The starting design is an 84-residue helical minibinder, modelled against a bacterial AraC effector-binding domain-containing protein.

Target sequence: MNISIVSLGGLQLVGLKVVGRRSELSHRVPLAWLDLVARLDSIPNAVNPDVLYGVFPESDHLKERVDGVYTYSVCVQVSRLGPVPEGMNARELPPREYALATARGDATAIGAAYMRLAQWEAEQERKTDGGADCLERYERRRQWVTPPYERFDYDILRPLLASTTLQNG

Starting binder: SLEEEIRRMSAEEIVAEYEKLPTAEAKADFMEAALRVARFTEENKRKIKIVAAYVFRGPIQMTADDQIVFERLERSGKLENVYR

Computed backbone of the complex, before any changes:
């Protein structure tokens, strides 16, 4: 599996935030996806309703989370922020580089993608940015966000710290 | 010992052995030993952190066994060996 570096422009996102223990997220996040999909028509200025983003702190992934509390937002991109539907949140992510791996196959492919990203980071001089957000990008024509969760085909993007450029003469 | 075996294995081999284990309890015992190996060197810590990335993959896709393993290790404080 090849890992690529991709640059994304800024993202304006509207969606639903889920906060809880990992076991709670495994049940509540699928319900949040169903809710988001059912209400997509009510979100003004959606850029592409066939592309959806799961957003979670990089720190949940790699940091010492002794309290066991995790956060996951299920979102759609909007071209500009307008009225936010009841129970939803708006947020803005800055432009940045990400390390990208695609999880394709059964559930073990997800583990393999995250493992390969961790190996890649250990092999490279580029580090992930623990102060930023990780993305799981779903495209309807590949794999949708609603059950059943037996086959997967989506992108995992981990945020990178900015490269330092040295300028000599 | 199990720790000695884990020290000689690649991250990929450790994951393969983990997946073969028949019960959540056996998987938890195995991962607890792996977390103890993480304390010995920075190289071992990096290896076991990579294994942890596989086992505890993204926030919604743990198996029932992996969830049991995660909760046991979280209660024990052993996850700190790779995340601190």
């Amino acid at each position: 599996m090849n890992i690529s570096i991709v640059s994304l422009g800024g993202l304006q996102l509207v969606g639903l935030k889920v906060v809880g223990r990992r076991s709670e997220l495994s049940h509540r996040v699928p319900l949040a996806w169903l809710d988001l999909v059912a209400r997509l028509d009510s979100i003004p200025n959606a850029v592409n309703p066939d592309v959806l983003y799961g957003v979670f702190p990089e720190s949940d992934h790699l940091k010492e989370r002794v309290d066991g509390v995790y956060t996951y937002s299920v979102c759609v991109q909007v071209s500009r922020l307008g009225p936010v539907p009841e129970g939803m949140n708006a947020r803005e992510l800055p432009p940045r580089e990400y390390a990208l791996a695609t999880a394709r196959g059964d559930a073990t492919a997800i583990g393999a993608a995250y493992m390969r990203l961790a190996q890649w980071e250990a092999e490279q001089e580029r580090k992930t940015d623990g102060g930023a957000d990780c993305l799981e990008r779903y495209e309807r024509r590949r794999q949708w966000v609603t059950p059943p969760y037996e086959r997967f085909d989506y992108d995992i993007l981990r945020p990178l710290l900015a490269s330092t450029t040295l300028q000599n003469g | 010992s199990l720790e000695e075996e884990i020290r000689r294995m690649s991250a990929e081999e450790i994951v393969a052995e983990y997946e073969k284990l028949p019960t959540a309890e056996a998987k938890a015992d195995f991962m607890e030993a792996a977390l103890r190996v993480a304390r010995f060197t920075e190289e071992n810590k990096r290896k076991i952190k990579i294994v942890a990335a596989y086992v505890f993959r993204g926030p919604i896709q743990m198996t029932a066994d992996d969830q049991i393993v995660f909760e046991r290790l979280e209660r024990s404080g052993k996850l700190e060996n790779v995340y601190r």

The binder's loop from Arg57 to Met62 lies across target residues including Arg22, Val29, Tyr72 and Ile110. On one side, binder Glu12, Val15, Ile50 and Tyr54 gather around the target helix bearing Met115. On the other, binder Gln67 and Phe70 meet target Ser23, Arg22 and Tyr70. All structures here are computed, so every effect on binding is a prediction, not a measurement.

## Candidate 1: A11Y

Problem: Should A11Y, in the binder's second helix, be avoided?

Solution: Yes, predicted binding drops. Binder Ala11 only grazes target Met115, and a much larger aromatic ring may be hard to fit there, although the mutant cannot be placed reliably enough to tell. The starting design remains the parent sequence, the best so far and the basis for the next candidate.

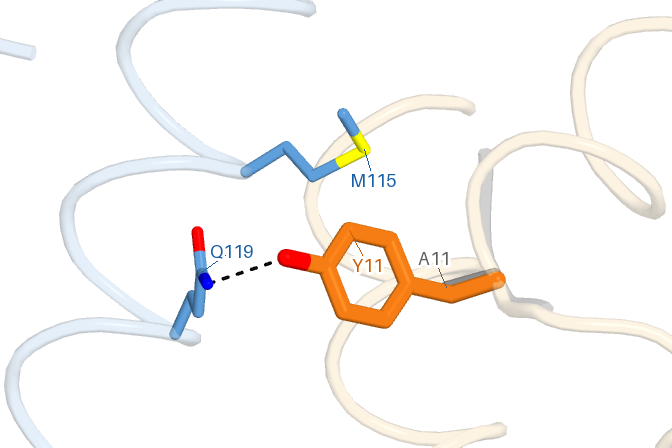
A11Y beside target Met115 and Gln119, with the old side chain gray, the new one orange and target residues blue. Throughout, dashed lines are the polar contacts of just the one model drawn; the discussion ignores those that don't recur across predictions.

## Candidate 2: Two tyrosines

Problem: Do E12Y and Q67Y make this binder stickier?

Solution: No, it is predicted to be far less sticky. Binder Glu12 rests against target Met115 and hydrogen-bonds to Gln119, while binder Gln67 touches target Ser23. Bulky rings may disrupt either patch, but no dependable arrangement emerges to say which.

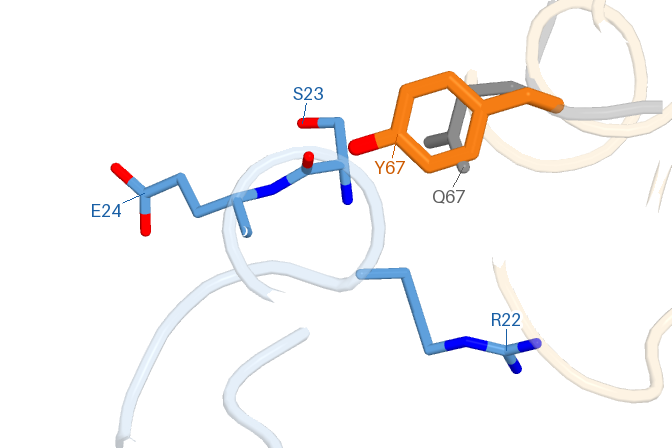
Q67Y overlaid on the parent's pose, near target Arg22, Ser23 and Glu24.

## Candidate 3: Prolines in the loop

Problem: Do E12A, R57P, I60P and Q67E improve binding?

Solution: No, computed binding is far worse, with no clear docking position. In the parent, binder Arg57 makes a backbone hydrogen bond to target Arg22, and binder Ile60 touches target Leu25, Ser26 and Val29. Prolines restrict the backbone and could distort this loop, while alanine cannot keep binder Glu12's hydrogen bond. No single mutation can be blamed.

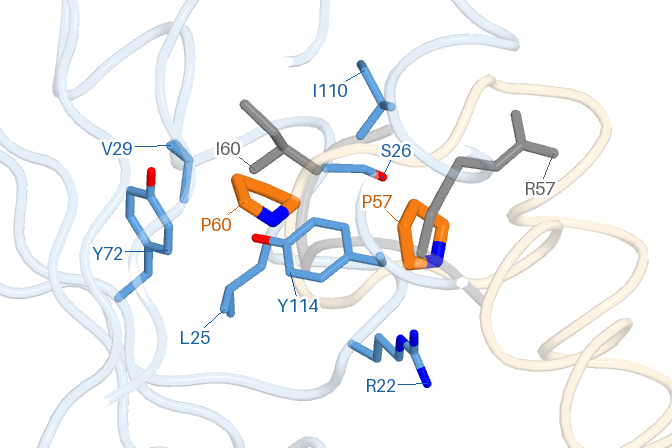
R57P and I60P among target Arg22, Leu25, Ser26, Val29, Tyr72, Ile110 and Tyr114.

## Candidate 4: Position 59 and the periphery

Problem: Should the combination P59Y, E71T, E74S and Y83L be avoided?

Solution: Yes, predicted binding falls sharply. Binder Pro59 nestles against target Phe56 and Tyr72, whereas the other three positions only brush the target. Losing a compact ring suited to those aromatic faces is a plausible cause, but it is not tested alone and the new contacts are uncertain.

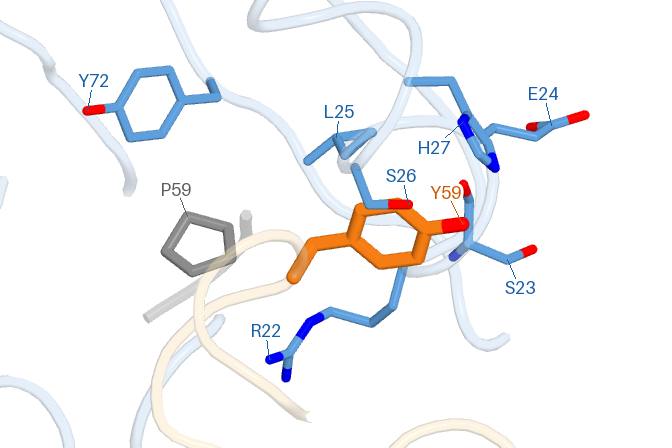
P59Y overlaid on the parent's pose, with target Arg22 through His27 and Tyr72.

## Candidate 5: I60T

Problem: Does the loop mutation I60T make the binder stickier?

Solution: Yes, much stickier in the prediction. Binder Ile60 lies against target Leu25, Ser26 and Val29. Threonine keeps the Val29 contact, gives up Leu25, reaches target Tyr72 and forms a backbone hydrogen bond to Ser26. It is branched like isoleucine but smaller and more polar, which may let the loop settle better on this partly polar surface. I60T joins the parent sequence.

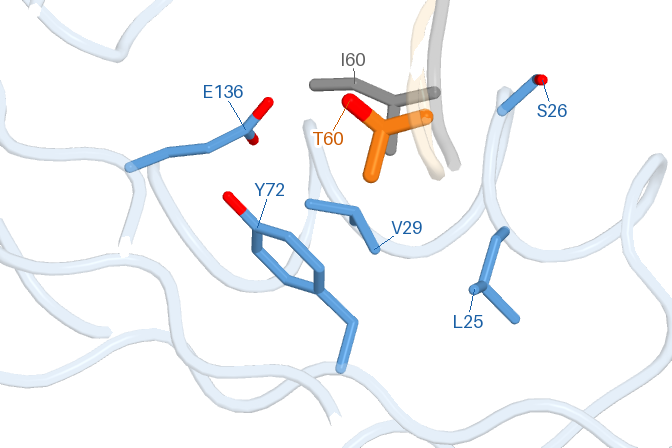
I60T with target Leu25, Ser26, Val29, Tyr72 and Glu136.

## Candidate 6: Both ends of the loop

Problem: Do R57Q and M62S help the binder hold its target?

Solution: No, modelled binding is far weaker. In the parent, binder Arg57 now leans on target Gly111, and binder Met62 on target Arg22. Serine is probably too short to replace methionine along that arginine, though the paired change and unresolved placement leave the cause open.

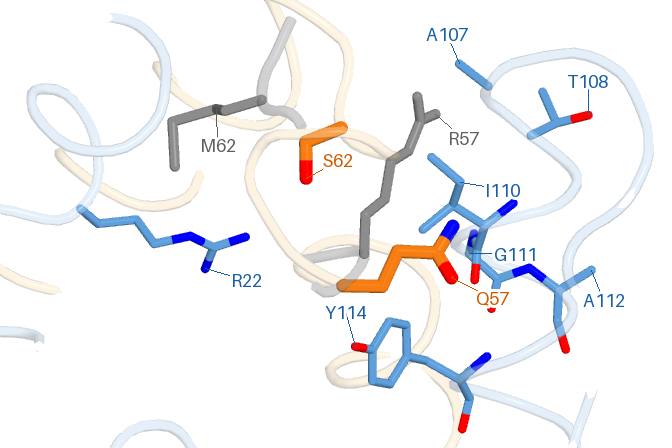
R57Q and M62S overlaid on the parent's pose, near target Arg22, Ile110, Gly111 and Tyr114.

## Candidate 7: F70W

Problem: Should F70W, in the fifth helix, be avoided?

Solution: Yes, expected binding drops steeply. Binder Phe70 sits against target Arg22 and Tyr70. Tryptophan is also aromatic, yet gives no trustworthy complex, suggesting that ring size or shape matters here.

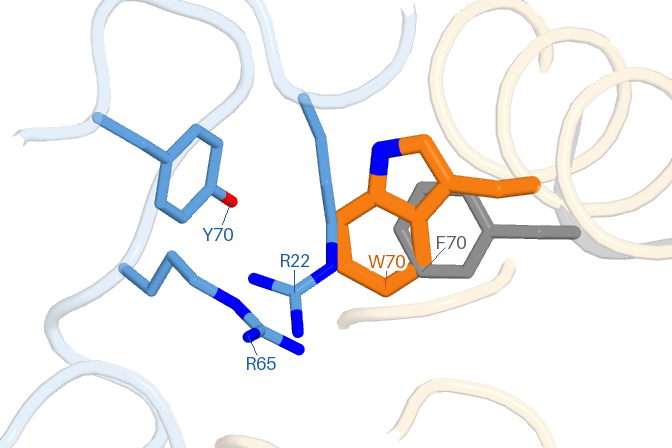
F70W beside target Arg22, Arg65 and Tyr70.

## Candidate 8: R57I

Problem: Does R57I make the binder stickier?

Solution: No, it is computed to be much less sticky. Binder Arg57 lies over target Gly111, where the helix backbone is exposed. Isoleucine branches close to its own backbone and may fit this close approach poorly, although its actual position is undetermined.

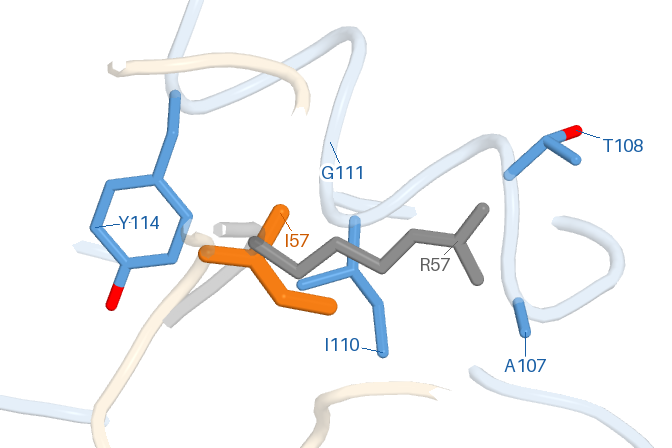
R57I near target Ala107, Thr108, Ile110, Gly111 and Tyr114.

## Candidate 9: Rings in and near the loop

Problem: Is binding better with Y54W, P59Y, T60H and Q67V?

Solution: No, it is predicted to be far worse, without a settled pose. Binder Tyr54 covers target Gly111, Ala112 and Met115, while binder Pro59 and Thr60 make backbone hydrogen bonds to target Arg22 and Ser26. Enlarging all three may crowd the interface, and valine may also alter the contact with target Ser23.

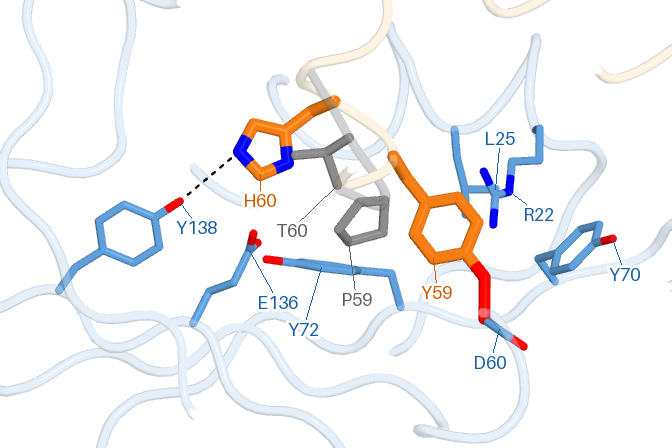
P59Y and T60H among target residues including Arg22, Leu25, Tyr72 and Glu136.

## Candidate 10: Lysine and arginine

Problem: Should K20R and R46K be avoided?

Solution: No, together they boost predicted binding. Neither binder position, in the second and fourth helices respectively, touches the target consistently before or after, and both stay positively charged. The contacts do not explain the gain. Both mutations enter the parent sequence.

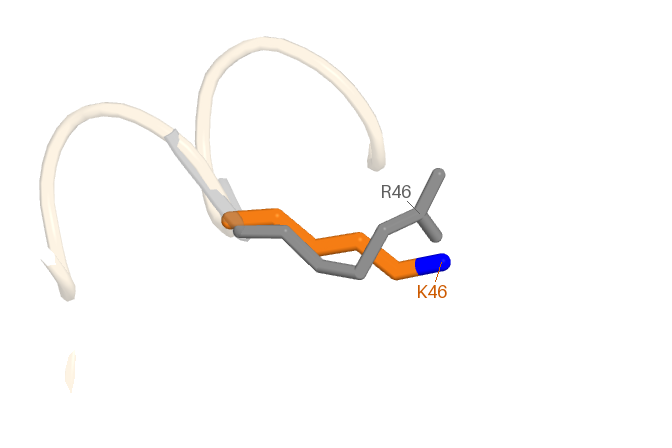
R46K, with no target residue near enough to be drawn.

## Candidate 11: Four polar replacements

Problem: Do E12N, Y54Q, R57E and G58N make the binder stickier?

Solution: No, it is modelled as far less sticky, and its placement is unclear. The set removes binder Tyr54's ring from target Met115, shortens binder Glu12 and reverses the charge of binder Arg57, which now hydrogen-bonds to the backbone of target Ala107. Asparagine may also disturb the backbone bond from binder Gly58 to target Arg22. Any of these could contribute.

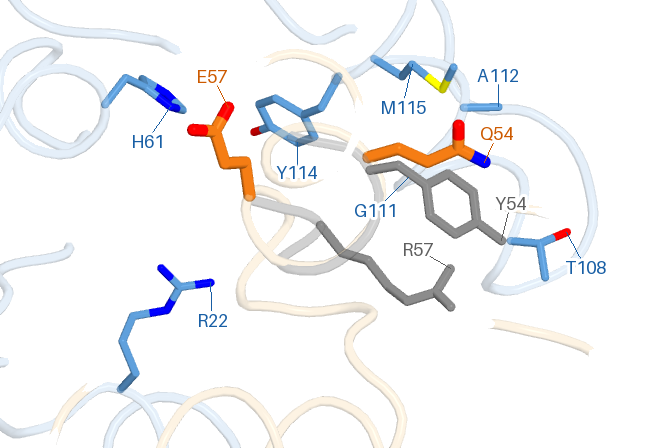
R57E and Y54Q overlaid on the parent's pose, near target Arg22, Gly111, Ala112 and Met115.

## Candidate 12: E74K

Problem: Does E74K, in the fifth helix, improve binding?

Solution: No, predicted binding is much worse. In the current parent, binder Glu74 forms a salt bridge with target Arg21 and a hydrogen bond to the backbone of target Gly68. The mutant has no reliable pose, but lysine would plausibly turn that attraction to arginine into repulsion.

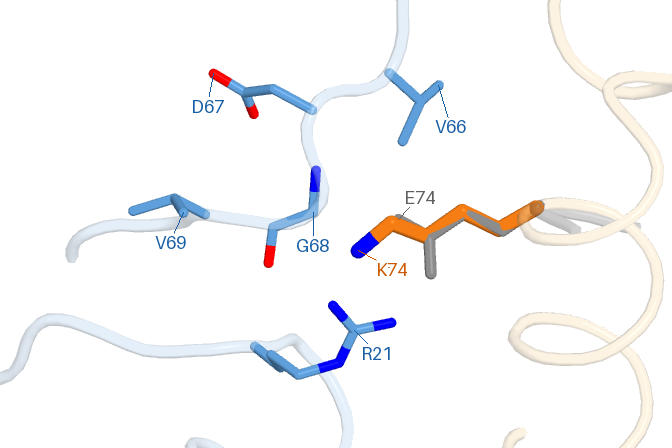
E74K overlaid on the parent's pose, with target Arg21 and Val66 through Val69.

## Candidate 13: Around the glycine and proline

Problem: Should the combination A28I, I50M, G58S and P59I be avoided?

Solution: Yes, computed binding drops greatly. Binder Gly58 and Pro59 both make backbone hydrogen bonds to target Arg22, and neither replacement does. Serine bonds to target Glu136 instead, and isoleucine trades target Phe56 and Tyr72 for Leu25.

Binder Met50 keeps the old contacts, and position 28 still has no steady partner. Binder Glu12 loses its bond to target Gln119, while binder Glu74 gains contacts with target Glu64 and Tyr70. The altered loop seems the likeliest cause, though it is not isolated.

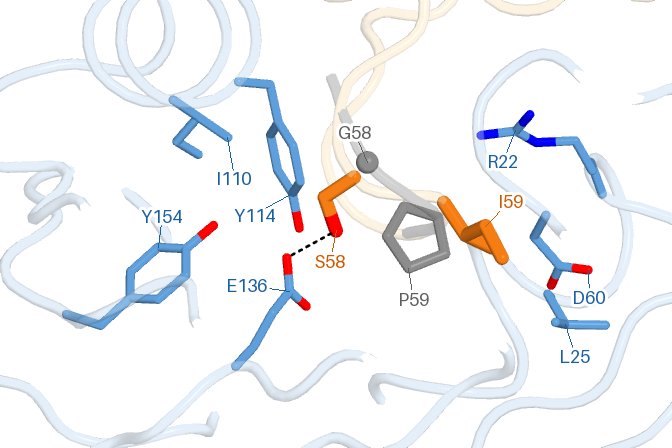
P59I and G58S among target residues including Arg22, Leu25 and Glu136.

## Candidate 14: The fourth helix and beyond

Problem: Do I50A, F56I, R57G and Q67E make the binder stickier?

Solution: Yes, it is predicted to be stickier. Binder Ile56 retains the backbone bond to target Arg22 and adds a hydrophobic contact with Leu62, while binder Lys46 now reaches target Ala122.

Other contacts shrink. Binder Ala50 keeps target Gln119 but loses Met115 and Ala118. Binder Gly57 gives up the bond to target Ala107 and only skims the surface, and binder Glu67 touches target Ser23 where glutamine bonded to Ser26. Glycine's flexibility may help the loop settle, but the credit belongs to the set. All four pass into the parent sequence.

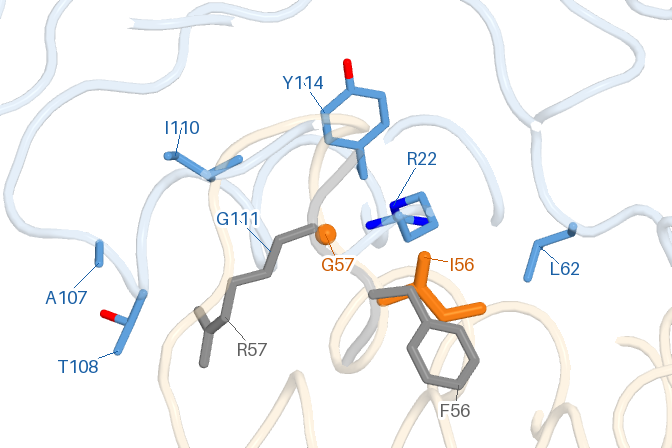
R57G and F56I near target Arg22, Leu62, Ala107, Gly111 and Tyr114.

## Candidate 15: Helix and tail

Problem: Does binding go up with K46R, A50S, A53L and Y83F?

Solution: No, expected binding is far poorer, and no convincing complex forms in the model. Binder Lys46 and Ala50 touch target Ala122 and Gln119, and binder Tyr83 rests on target Leu62 and Lys63. Binder Ala53 lies just within reach of target Tyr114 and Met115, so leucine might crowd them, but the other mutations could matter too.

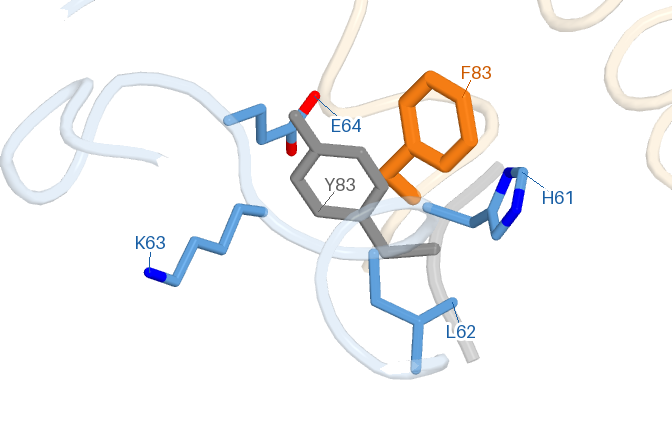
Y83F beside target His61, Leu62, Lys63 and Glu64.

## Candidate 16: Phenylalanines and a lysine

Problem: Should the combination E19K, Y54F, Q61F and Y83F be avoided?

Solution: Yes, predicted binding falls a long way. Binder Phe54 and Phe83 keep the tyrosines' contacts, and binder Phe61 adds target Tyr149 to Ile110 and Phe152. Binder position 19 loses a glancing touch with target Thr108, and binder Pro59 loses target Glu136. These modest shifts do not readily explain so large a drop.

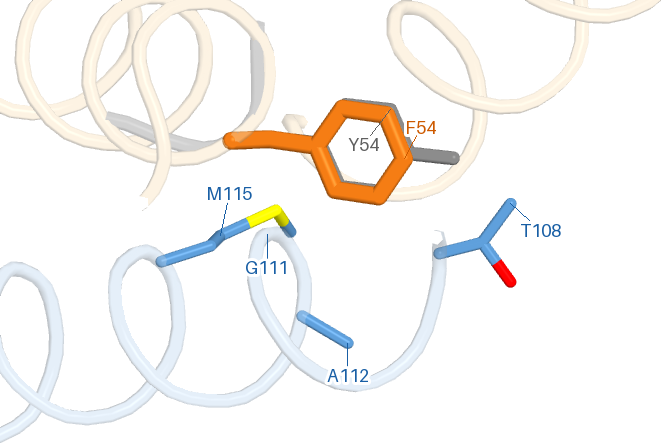
Y54F with target Thr108, Gly111, Ala112 and Met115.

## Candidate 17: Helix and loop

Problem: Do K49E, A53S, Y54N and M62L make the binder stickier?

Solution: No, it is computed to be far less sticky, with uncertain placement. Binder Lys49 and Ala53 make only marginal contact. Asparagine probably cannot cover target Gly111, Ala112 and Met115 as binder Tyr54 does, and branched leucine may follow target Arg22 less well than methionine. Their effects cannot be separated, and the parent sequence stands.

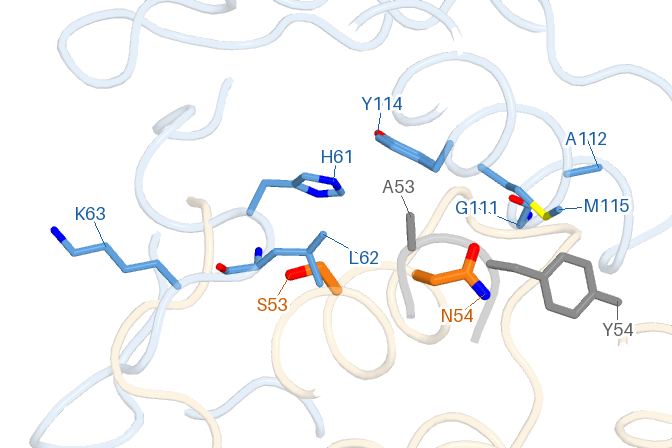
Y54N and A53S overlaid on the parent's pose, near target Leu62, Gly111, Ala112 and Met115.

## What the target wants

The best design is candidate 14, predicted to bind far better than the start, with a confidently modelled interface. It carries K20R, R46K, I50A, F56I, R57G, I60T and Q67E.

Final binder: SLEEEIRRMSAEEIVAEYERLPTAEAKADFMEAALRVARFTEENKKKIKAVAAYVIGGPTQMTADDEIVFERLERSGKLENVYR

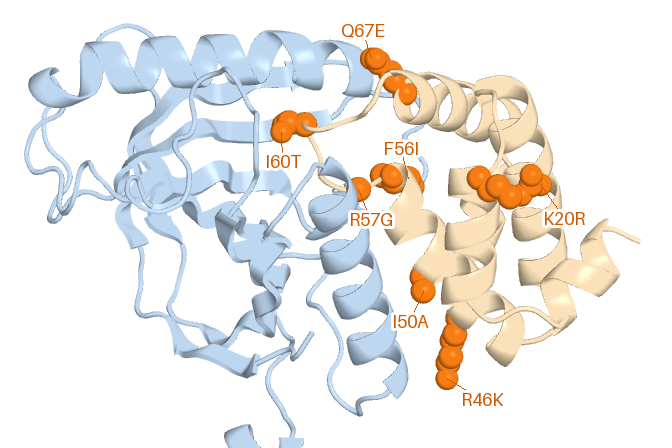
The whole final complex, with the target pale blue, the binder pale orange and side chains that differ from the start as orange spheres.

The predictions favor a compact binder loop, with the backbones of Ile56, Gly58 and Pro59 bonding to target Arg22 and the proline against target Phe56 and Tyr72. Small, polar threonine at binder position 60, beside target Val29 and Tyr72, is the only gain shown by a lone mutation. Glycine at 57 and alanine at 50 are supported only as part of a set.

Around this center, the favored binder keeps aromatic Tyr54 and hydrophobic Val15 on target Met115, and Glu12 as a hydrogen-bond partner for target Gln119. It also retains Gln61 against target Ile110 and Phe152, flexible Met62 and aromatic Phe70 along target Arg22, acidic Glu74 near target Tyr70, and Tyr83 on target Leu62 and Lys63.

On the binder, the predictions disfavor tyrosine at 11, isoleucine at 57, tryptophan at 70 and lysine at 74, each tested alone. Less directly, they argue against replacing Tyr54, Gly58 or Pro59, since every combination that does so is predicted to bind far worse.